Biochemist: What surface does this 88-residue minibinder cover? Its target is a response regulator of citrate/malate metabolism from Cytophagales, possibly just one domain.

Target: MVLTCGLIEYEPLSVSLMEQYIGRTPGLELVWTCGSAEEAHTHLERYNPDLVFWEVRTLPAAVASILLPIVKYHAGIIVTSAYFPDMIEGLPFRALDYLHKPFSYQQFLRSIDQYRFPPTD

Starting binder: GKYVPEENIEKIVKEKIAKYAKENYDRLVKIQMKKEGLDEEDGKLYDIQKVLAKAEIMRDNAILKARKGGITAEEFQELFKKAAAELQ

Co-folded model of the target and the binder:
Amino acid sequence: MVLTCGLIEYEPLSVSLMEQYIGRTPGLELVWTCGSAEEAHTHLERYNPDLVFWEVRTLPAAVASILLPIVKYHAGIIVTSAYFPDMIEGLPFRALDYLHKPFSYQQFLRSIDQYRFPPTD
Amino acid sequence: GKYVPEENIEKIVKEKIAKYAKENYDRLVKIQMKKEGLDEEDGKLYDIQKVLAKAEIMRDNAILKARKGGITAEEFQELFKKAAAELQ
Repeated sequence: MVLTCGLIEYEPLSVSLMEQYIGRTPGLELVWTCGSAEEAHTHLERYNPDLVFWEVRTLPAAVASILLPIVKYHAGIIVTSAYFPDMIEGLPFRALDYLHKPFSYQQFLRSIDQYRFPPTD
Repeated sequence: GKYVPEENIEKIVKEKIAKYAKENYDRLVKIQMKKEGLDEEDGKLYDIQKVLAKAEIMRDNAILKARKGGITAEEFQELFKKAAAELQ
């Protein structure tokens, strides 16, 4: 069974690195990418993948309010960030895992392993 | 001192990242083509991430300062120096 994933990454080189990790991983399919939380709102409304790799820096309260109805109970959001988790507040969702940059391919794989594939997803 | 507008902060940091990307993206392509020694090549990818993460934090700090009351060219330069020193 193939997991679908979306990618929210603000830097083009970081997109390329994540695409490399995703492309090396059997059973993952990247279905969209975008460069901002605002753009992600549109993607999540139309196509809510099994996993979302979400780069977090700061999240303005207005953007958090818009996203909350969509992401509040999403079970597959994996945060990526240059910031340590205790520096991030006000996320509109509960993260499945937190990948602090830099992270290895093995750490990336372990985060995906926390996700389960129920038949009725 | 002379103040640096926020759009110039983003432009300058993007230009520096783009230069780094050009030098390191070619290495990333070569790594994918080889397929062997992934642990050593994963170490190189890890190091690239360190550089990008530091640049991102430095840019965010510069933008925050610019928004709160302005950032001078000297203050912006000090943020670059700090980020470079932290890369070990």

Structural biologist: The binder's second helix lies across the target's helical L13, L17, Q20, Y21 and R24, and loops bearing E11, R57, A82, Y83, P102 and F103. Every structure and effect on binding here comes from computation rather than experiment.

Biochemist: Binder I17, in helix 1, grazes target E11, and binder D60, in helix 2, hydrogen-bonds to target Y83. Is I17->K/D60->Q likely to strengthen binding?

Structural biologist: No, it probably weakens it greatly. No reliable complex emerges. Losing the carboxylate may matter, but the two mutations can't be separated.

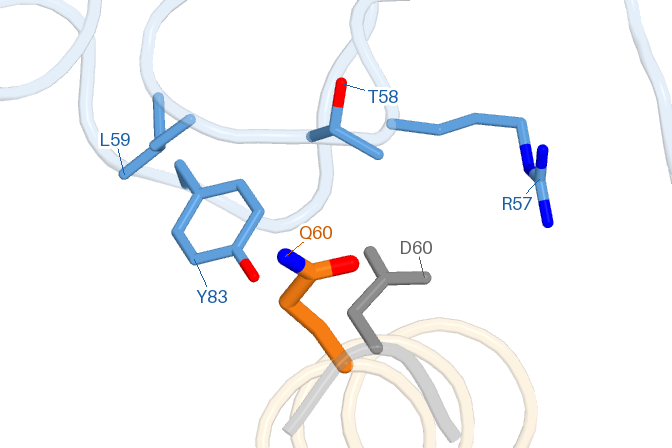
D60->Q near target R57, T58, L59 and Y83, with the old side chain gray, the new one orange and target residues blue. In every panel, a dashed line is a polar contact in that particular model; the text follows the consensus of the predictions, so the two can differ.

Biochemist: Binder K50 rests against target P102. Is K50->L worse at binding than the running best, still the starting design?

Structural biologist: No, it's predicted to be better, and becomes the running best. Leucine keeps that contact, and binder D60 gains a hydrogen bond to target T58. A nonpolar side chain plausibly suits the proline ring better.

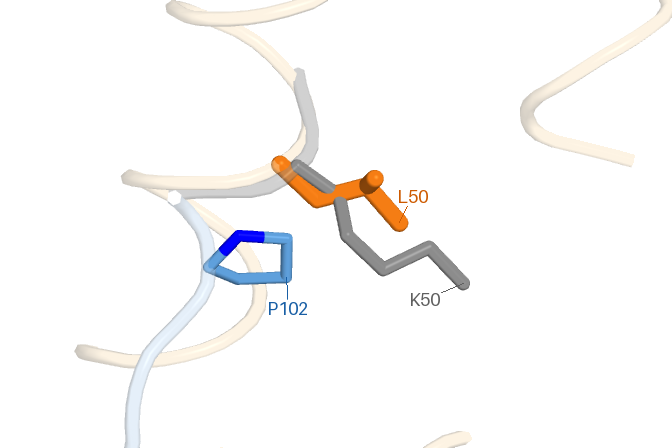
K50->L beside target P102.

Biochemist: Binder R59 now sits near the like-charged target R57, while A73, in helix 3, has no steady target contact. Is complex formation favoured or disfavoured by R59->I/A73->E?

Structural biologist: Strongly disfavoured, by prediction. Isoleucine only brushes target R57, and E73 makes no lasting contact. Binder E56 trades its salt bridge with target R57 for one with K101, and binder D60 loses target T58. That rearrangement may outweigh any relief from repulsion.

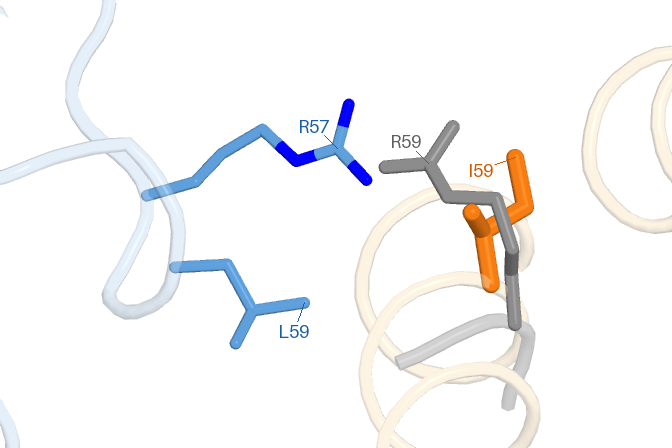
R59->I near target R57 and L59.

Biochemist: Binder E56 salt-bridges target R57, close to the acidic E55. Binder D60 hydrogen-bonds to target T58 and Y83 and touches L59. Should E56->R/D60->V strengthen binding?

Structural biologist: No, it probably weakens it severely. The binder has no dependable placement. Arginine would face another positive charge, and valine can't make those hydrogen bonds; either could be responsible.

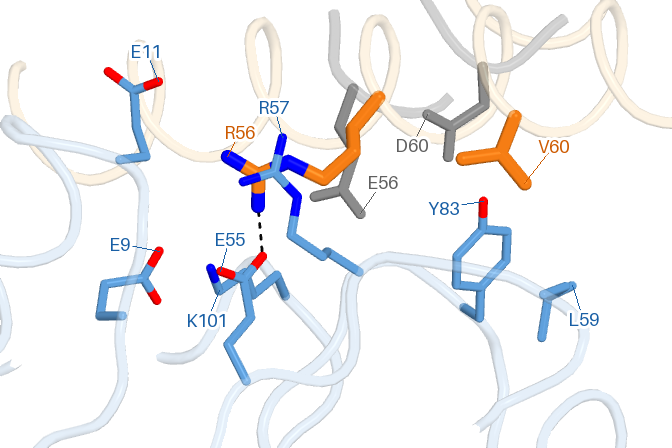
E56->R/D60->V among target E9, E11, E55, R57, L59, Y83 and K101.

Biochemist: Take R59->I alone, replacing the binder arginine beside target R57. Is it worse than the running best?

Structural biologist: Yes, far worse in the prediction, with no convincing complex. So the earlier loss needn't involve A73->E. Arginine evidently offers something that the neighbouring charges don't explain.

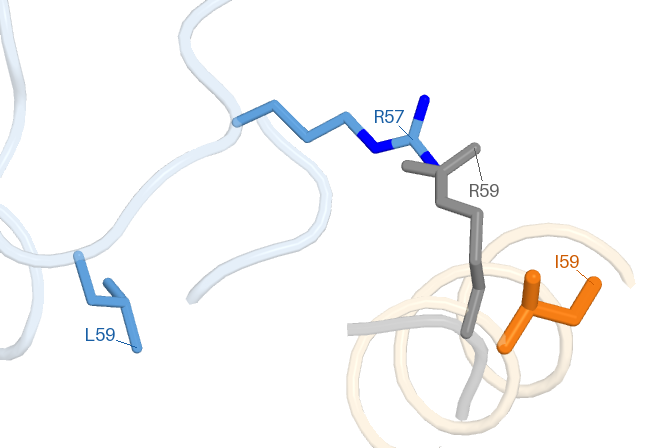
R59->I beside target R57 and L59.

Biochemist: Binder L52 lies against target E11 and L13, and binder L64 against target L59. Does L52->F/L64->F favour or disfavour the complex?

Structural biologist: It's predicted to disfavour it heavily, leaving the docking uncertain. Both sites stay hydrophobic, so one or both rings may simply be too bulky.

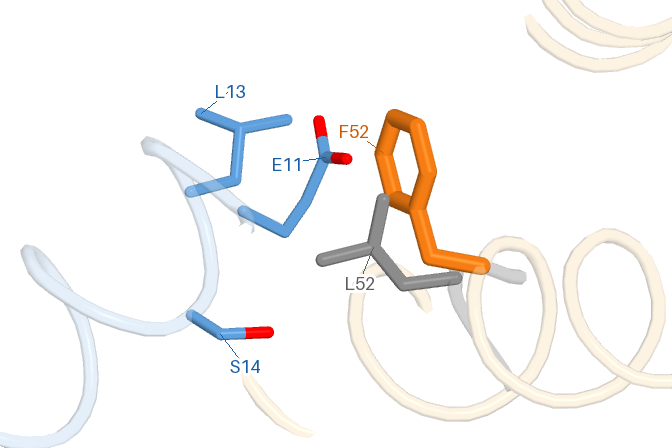
L52->F near target E11, L13 and S14.

Biochemist: Binder Y46 covers target P102 and F103. Is Y46->R likely to tighten binding?

Structural biologist: No, it probably weakens it. Arginine keeps both contacts and adds target S104, while binder A21 reaches target L13. More contacts needn't mean a better fit: a flat ring may suit this patch better than a flexible, charged chain.

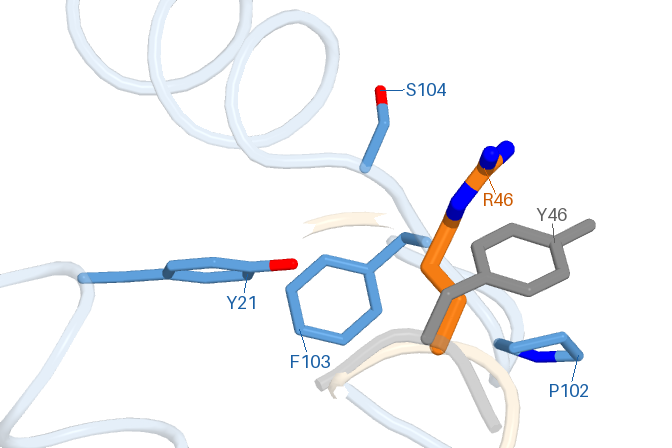
Y46->R near target Y21, P102, F103 and S104.

Biochemist: Binder L45 nestles against target L17 and Y21. Does L45->H bind worse than the running best?

Structural biologist: Yes, it's modelled as much worse. Histidine keeps target L17 and hydrogen-bonds to Q20, but loses Y21. The polar bond apparently can't replace leucine's hydrophobic packing.

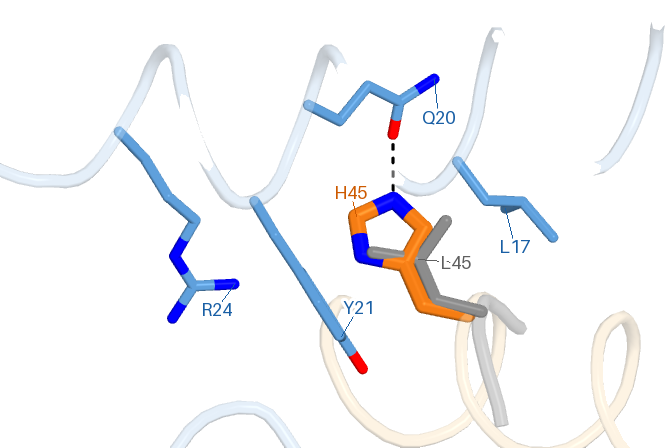
L45->H near target L17, Q20, Y21 and R24.

Biochemist: Binder A53 touches target A82. Is complex formation favoured or disfavoured by A53->Q?

Structural biologist: Sharply disfavoured, computationally, and no trustworthy arrangement appears. Two alanines in contact suggest a close approach with little room for glutamine.

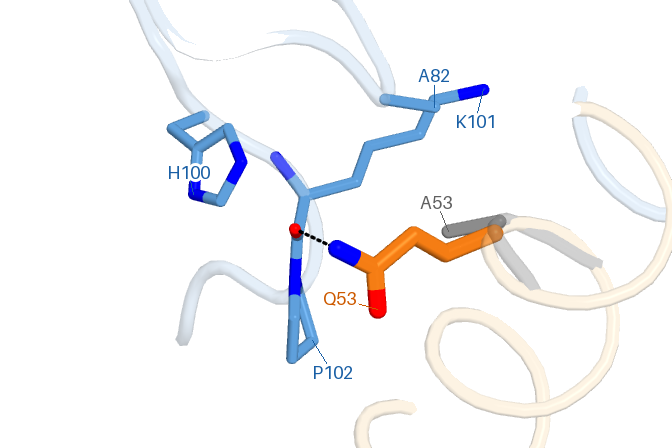
A53->Q near target A82, H100, K101 and P102.

Biochemist: Binder R59 neighbours target R57, and binder D60 bonds to target T58 and Y83. Might R59->D/D60->W strengthen binding?

Structural biologist: No, it probably weakens it drastically, with no credible complex. Aspartate might in principle attract target R57, but any benefit is hidden in a mutant that also gives up the D60 carboxylate.

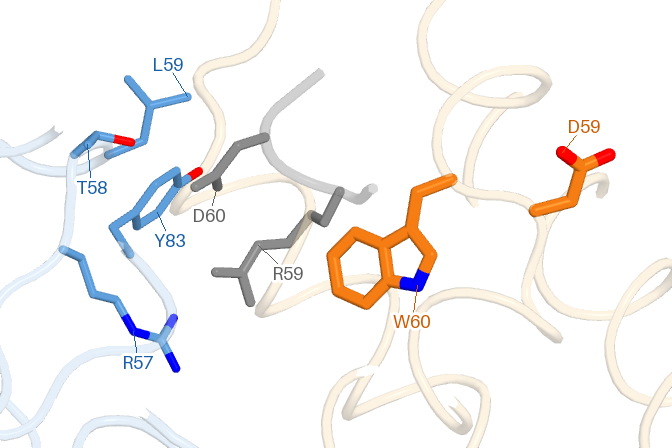
R59->D/D60->W, laid onto the earlier design's pose, with target R57, T58, L59 and Y83.

Biochemist: Besides those hydrogen bonds, binder D60 touches target L59. Is D60->F alone worse than the running best?

Structural biologist: Yes, far worse by prediction, and the binder's position is unresolved. Phenylalanine might suit a leucine neighbour, but it can't hydrogen-bond to the target's two hydroxyl-bearing residues as aspartate does.

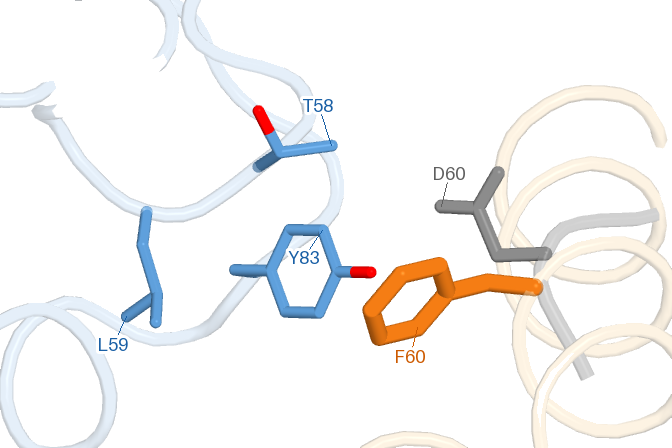
D60->F near target T58, L59 and Y83.

Biochemist: Binder L52 contacts target E11 and L13, and binder R59 is near target R57. Is the complex favoured or disfavoured by L52->Q/R59->D?

Structural biologist: Greatly disfavoured in the model, with no settled binding mode. Glutamine could spoil the packing on target L13, or losing arginine could suffice. Neither mutation is isolated here.

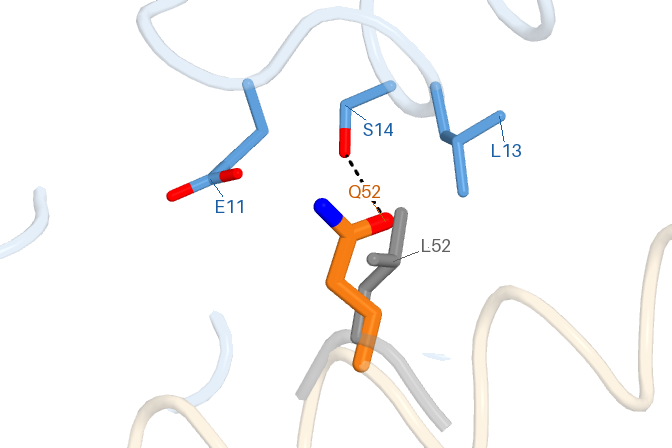
L52->Q near target E11, L13 and S14.

Biochemist: Is D60->W by itself, replacing the binder's link to target T58, L59 and Y83, likely to strengthen binding?

Structural biologist: No, it probably weakens it badly; again no reliable complex forms. As with phenylalanine, a large ring seems a poor substitute for a compact hydrogen-bond acceptor.

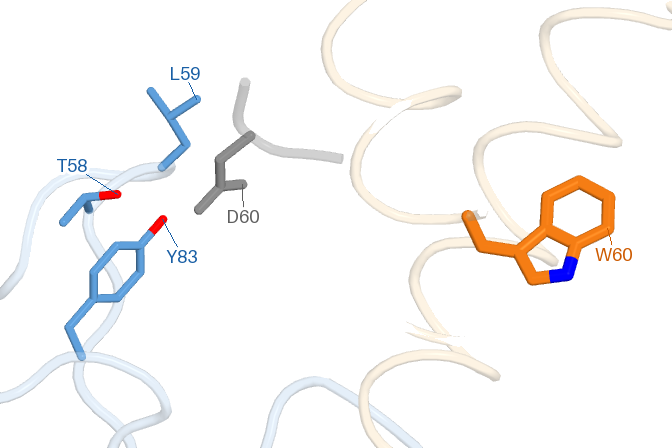
D60->W, laid onto the earlier design's pose, with target T58, L59 and Y83.

Biochemist: Binder G43, in helix 2, and A83, in helix 3, have no steady target contacts. Is G43->A/A83->F worse than the running best?

Structural biologist: No, it's predicted to be far better, and takes over as the running best. Neither new residue engages the target, though binder Y46 gains target S104. Alanine could steady the helix, and phenylalanine could improve the binder's own packing, but the credit can't be divided.

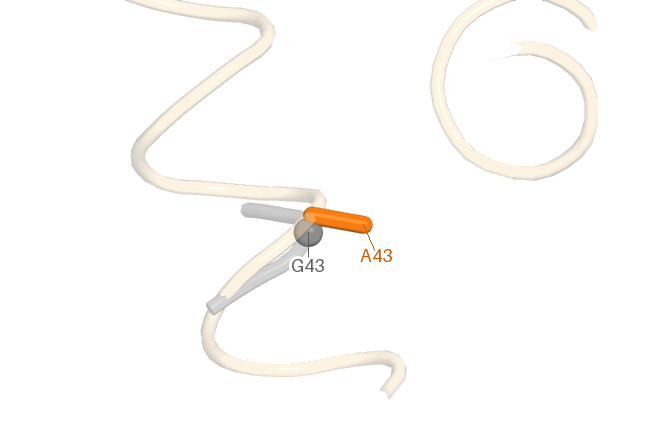
G43->A, with no target residue close enough to draw.

Biochemist: In this design, binder V13 and I17, both in helix 1, lack steady target contacts. Does V13->T/I17->F favour or disfavour complex formation?

Structural biologist: It's computed to favour it, so both mutations join the running best. Neither holds a contact with the target, but nearby binder K14 gains a salt bridge to target E11. Together they may adjust how helix 1 sits.

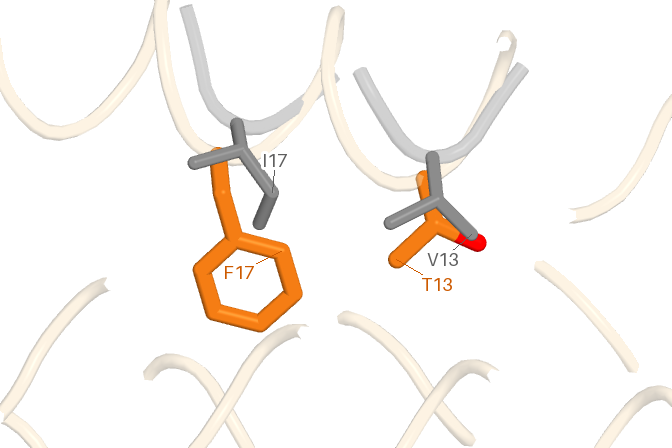
V13->T/I17->F, with no target residue close enough to draw.

Biochemist: Binder K14 pairs with target E11, and binder Y46 covers target P102, F103 and S104. Is K14->R/Y46->R likely to strengthen binding?

Structural biologist: No, it probably weakens it considerably. Binder R14 keeps the salt bridge, while R46 loses target P102. Y46->R is the likelier cause, having been unfavourable alone, though K14->R may contribute.

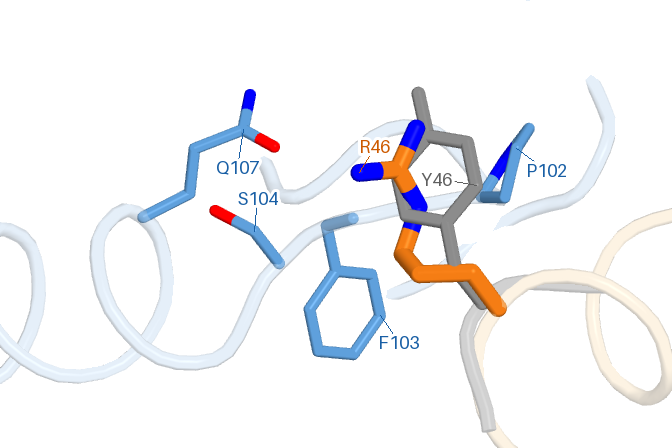
Y46->R near target P102, F103, S104 and Q107.

Biochemist: Next to binder Y46, Q49 touches target L17 and P102 and hydrogen-bonds to Y21 and the F103 backbone. Is Y46->V/Q49->Y worse than the running best?

Structural biologist: Yes, it's predicted to be much worse, with no believable docking. Valine would cover less of the patch, and tyrosine is unlikely to reproduce glutamine's two hydrogen bonds. Either could explain it.

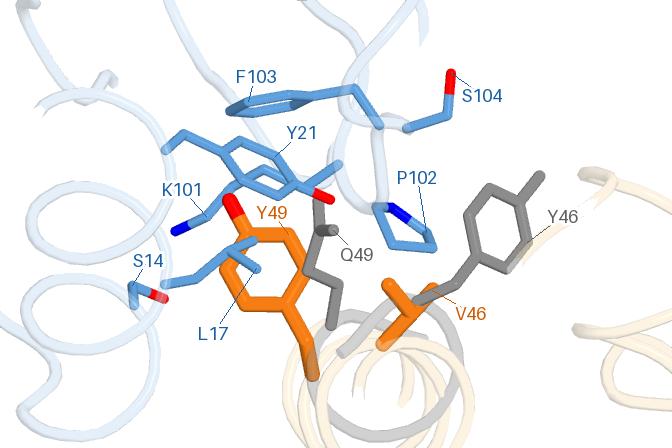
Y46->V/Q49->Y among target S14, L17, Y21, K101, P102, F103 and S104.

Biochemist: And Y46->L, replacing the binder ring on target P102, F103 and S104: is the complex favoured or disfavoured?

Structural biologist: Strongly disfavoured, the prediction says. Leucine touches the same three residues, but the binder shifts: its K14 loses target E11, its L45 loses Y21, and its D60 loses T58. Tyrosine's shape may help position the whole interface.

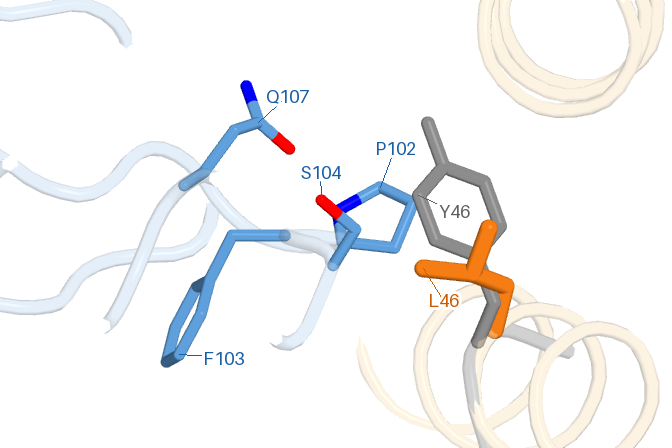
Y46->L near target P102, F103, S104 and Q107.

Biochemist: Which design is best overall?

Structural biologist: The one carrying V13->T/I17->F/G43->A/K50->L/A83->F. It has a confidently modelled interface and is predicted to bind far better than the start.

Final binder: GKYVPEENIEKITKEKFAKYAKENYDRLVKIQMKKEGLDEEDAKLYDIQLVLAKAEIMRDNAILKARKGGITAEEFQELFKKFAAELQ

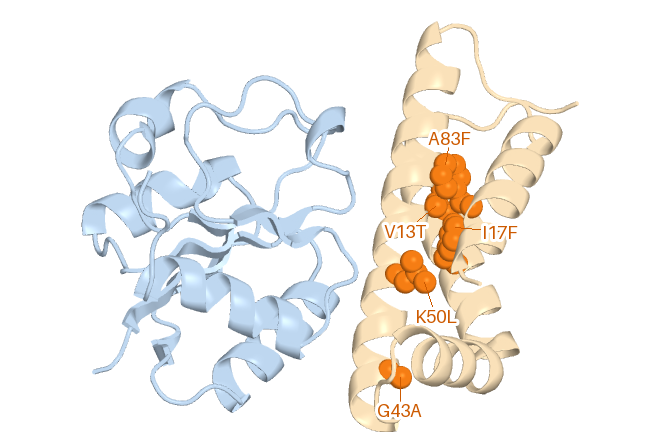
The final complex, with the target pale blue, the binder pale orange and side chains that differ from the start as orange spheres.

Biochemist: So what does this target want from a binder?

Structural biologist: The predictions favour a helix with well-fitted nonpolar contacts: binder L45 on target L17 and Y21, the Y46 ring and L50 around target P102, and a small A53 against target A82. The best design also sets its L52 on target L13, I57 on A82 and Y83, and I63 and L64 on L59.

Among polar positions, they favour binder D60 bonding to target T58 and Y83, and binder R59, which finally hydrogen-bonds to the target L59 backbone. Binder Q49 keeps its two hydrogen bonds, and binder K14, D42 and E56 pair with target E11, R24 and R57 respectively, though none of these four is tested alone.

They argue against bulk at binder positions 53 and 60, histidine at 45, and replacing Y46 or R59. Positions away from the target deserve attention too, since four of the five retained mutations lie there.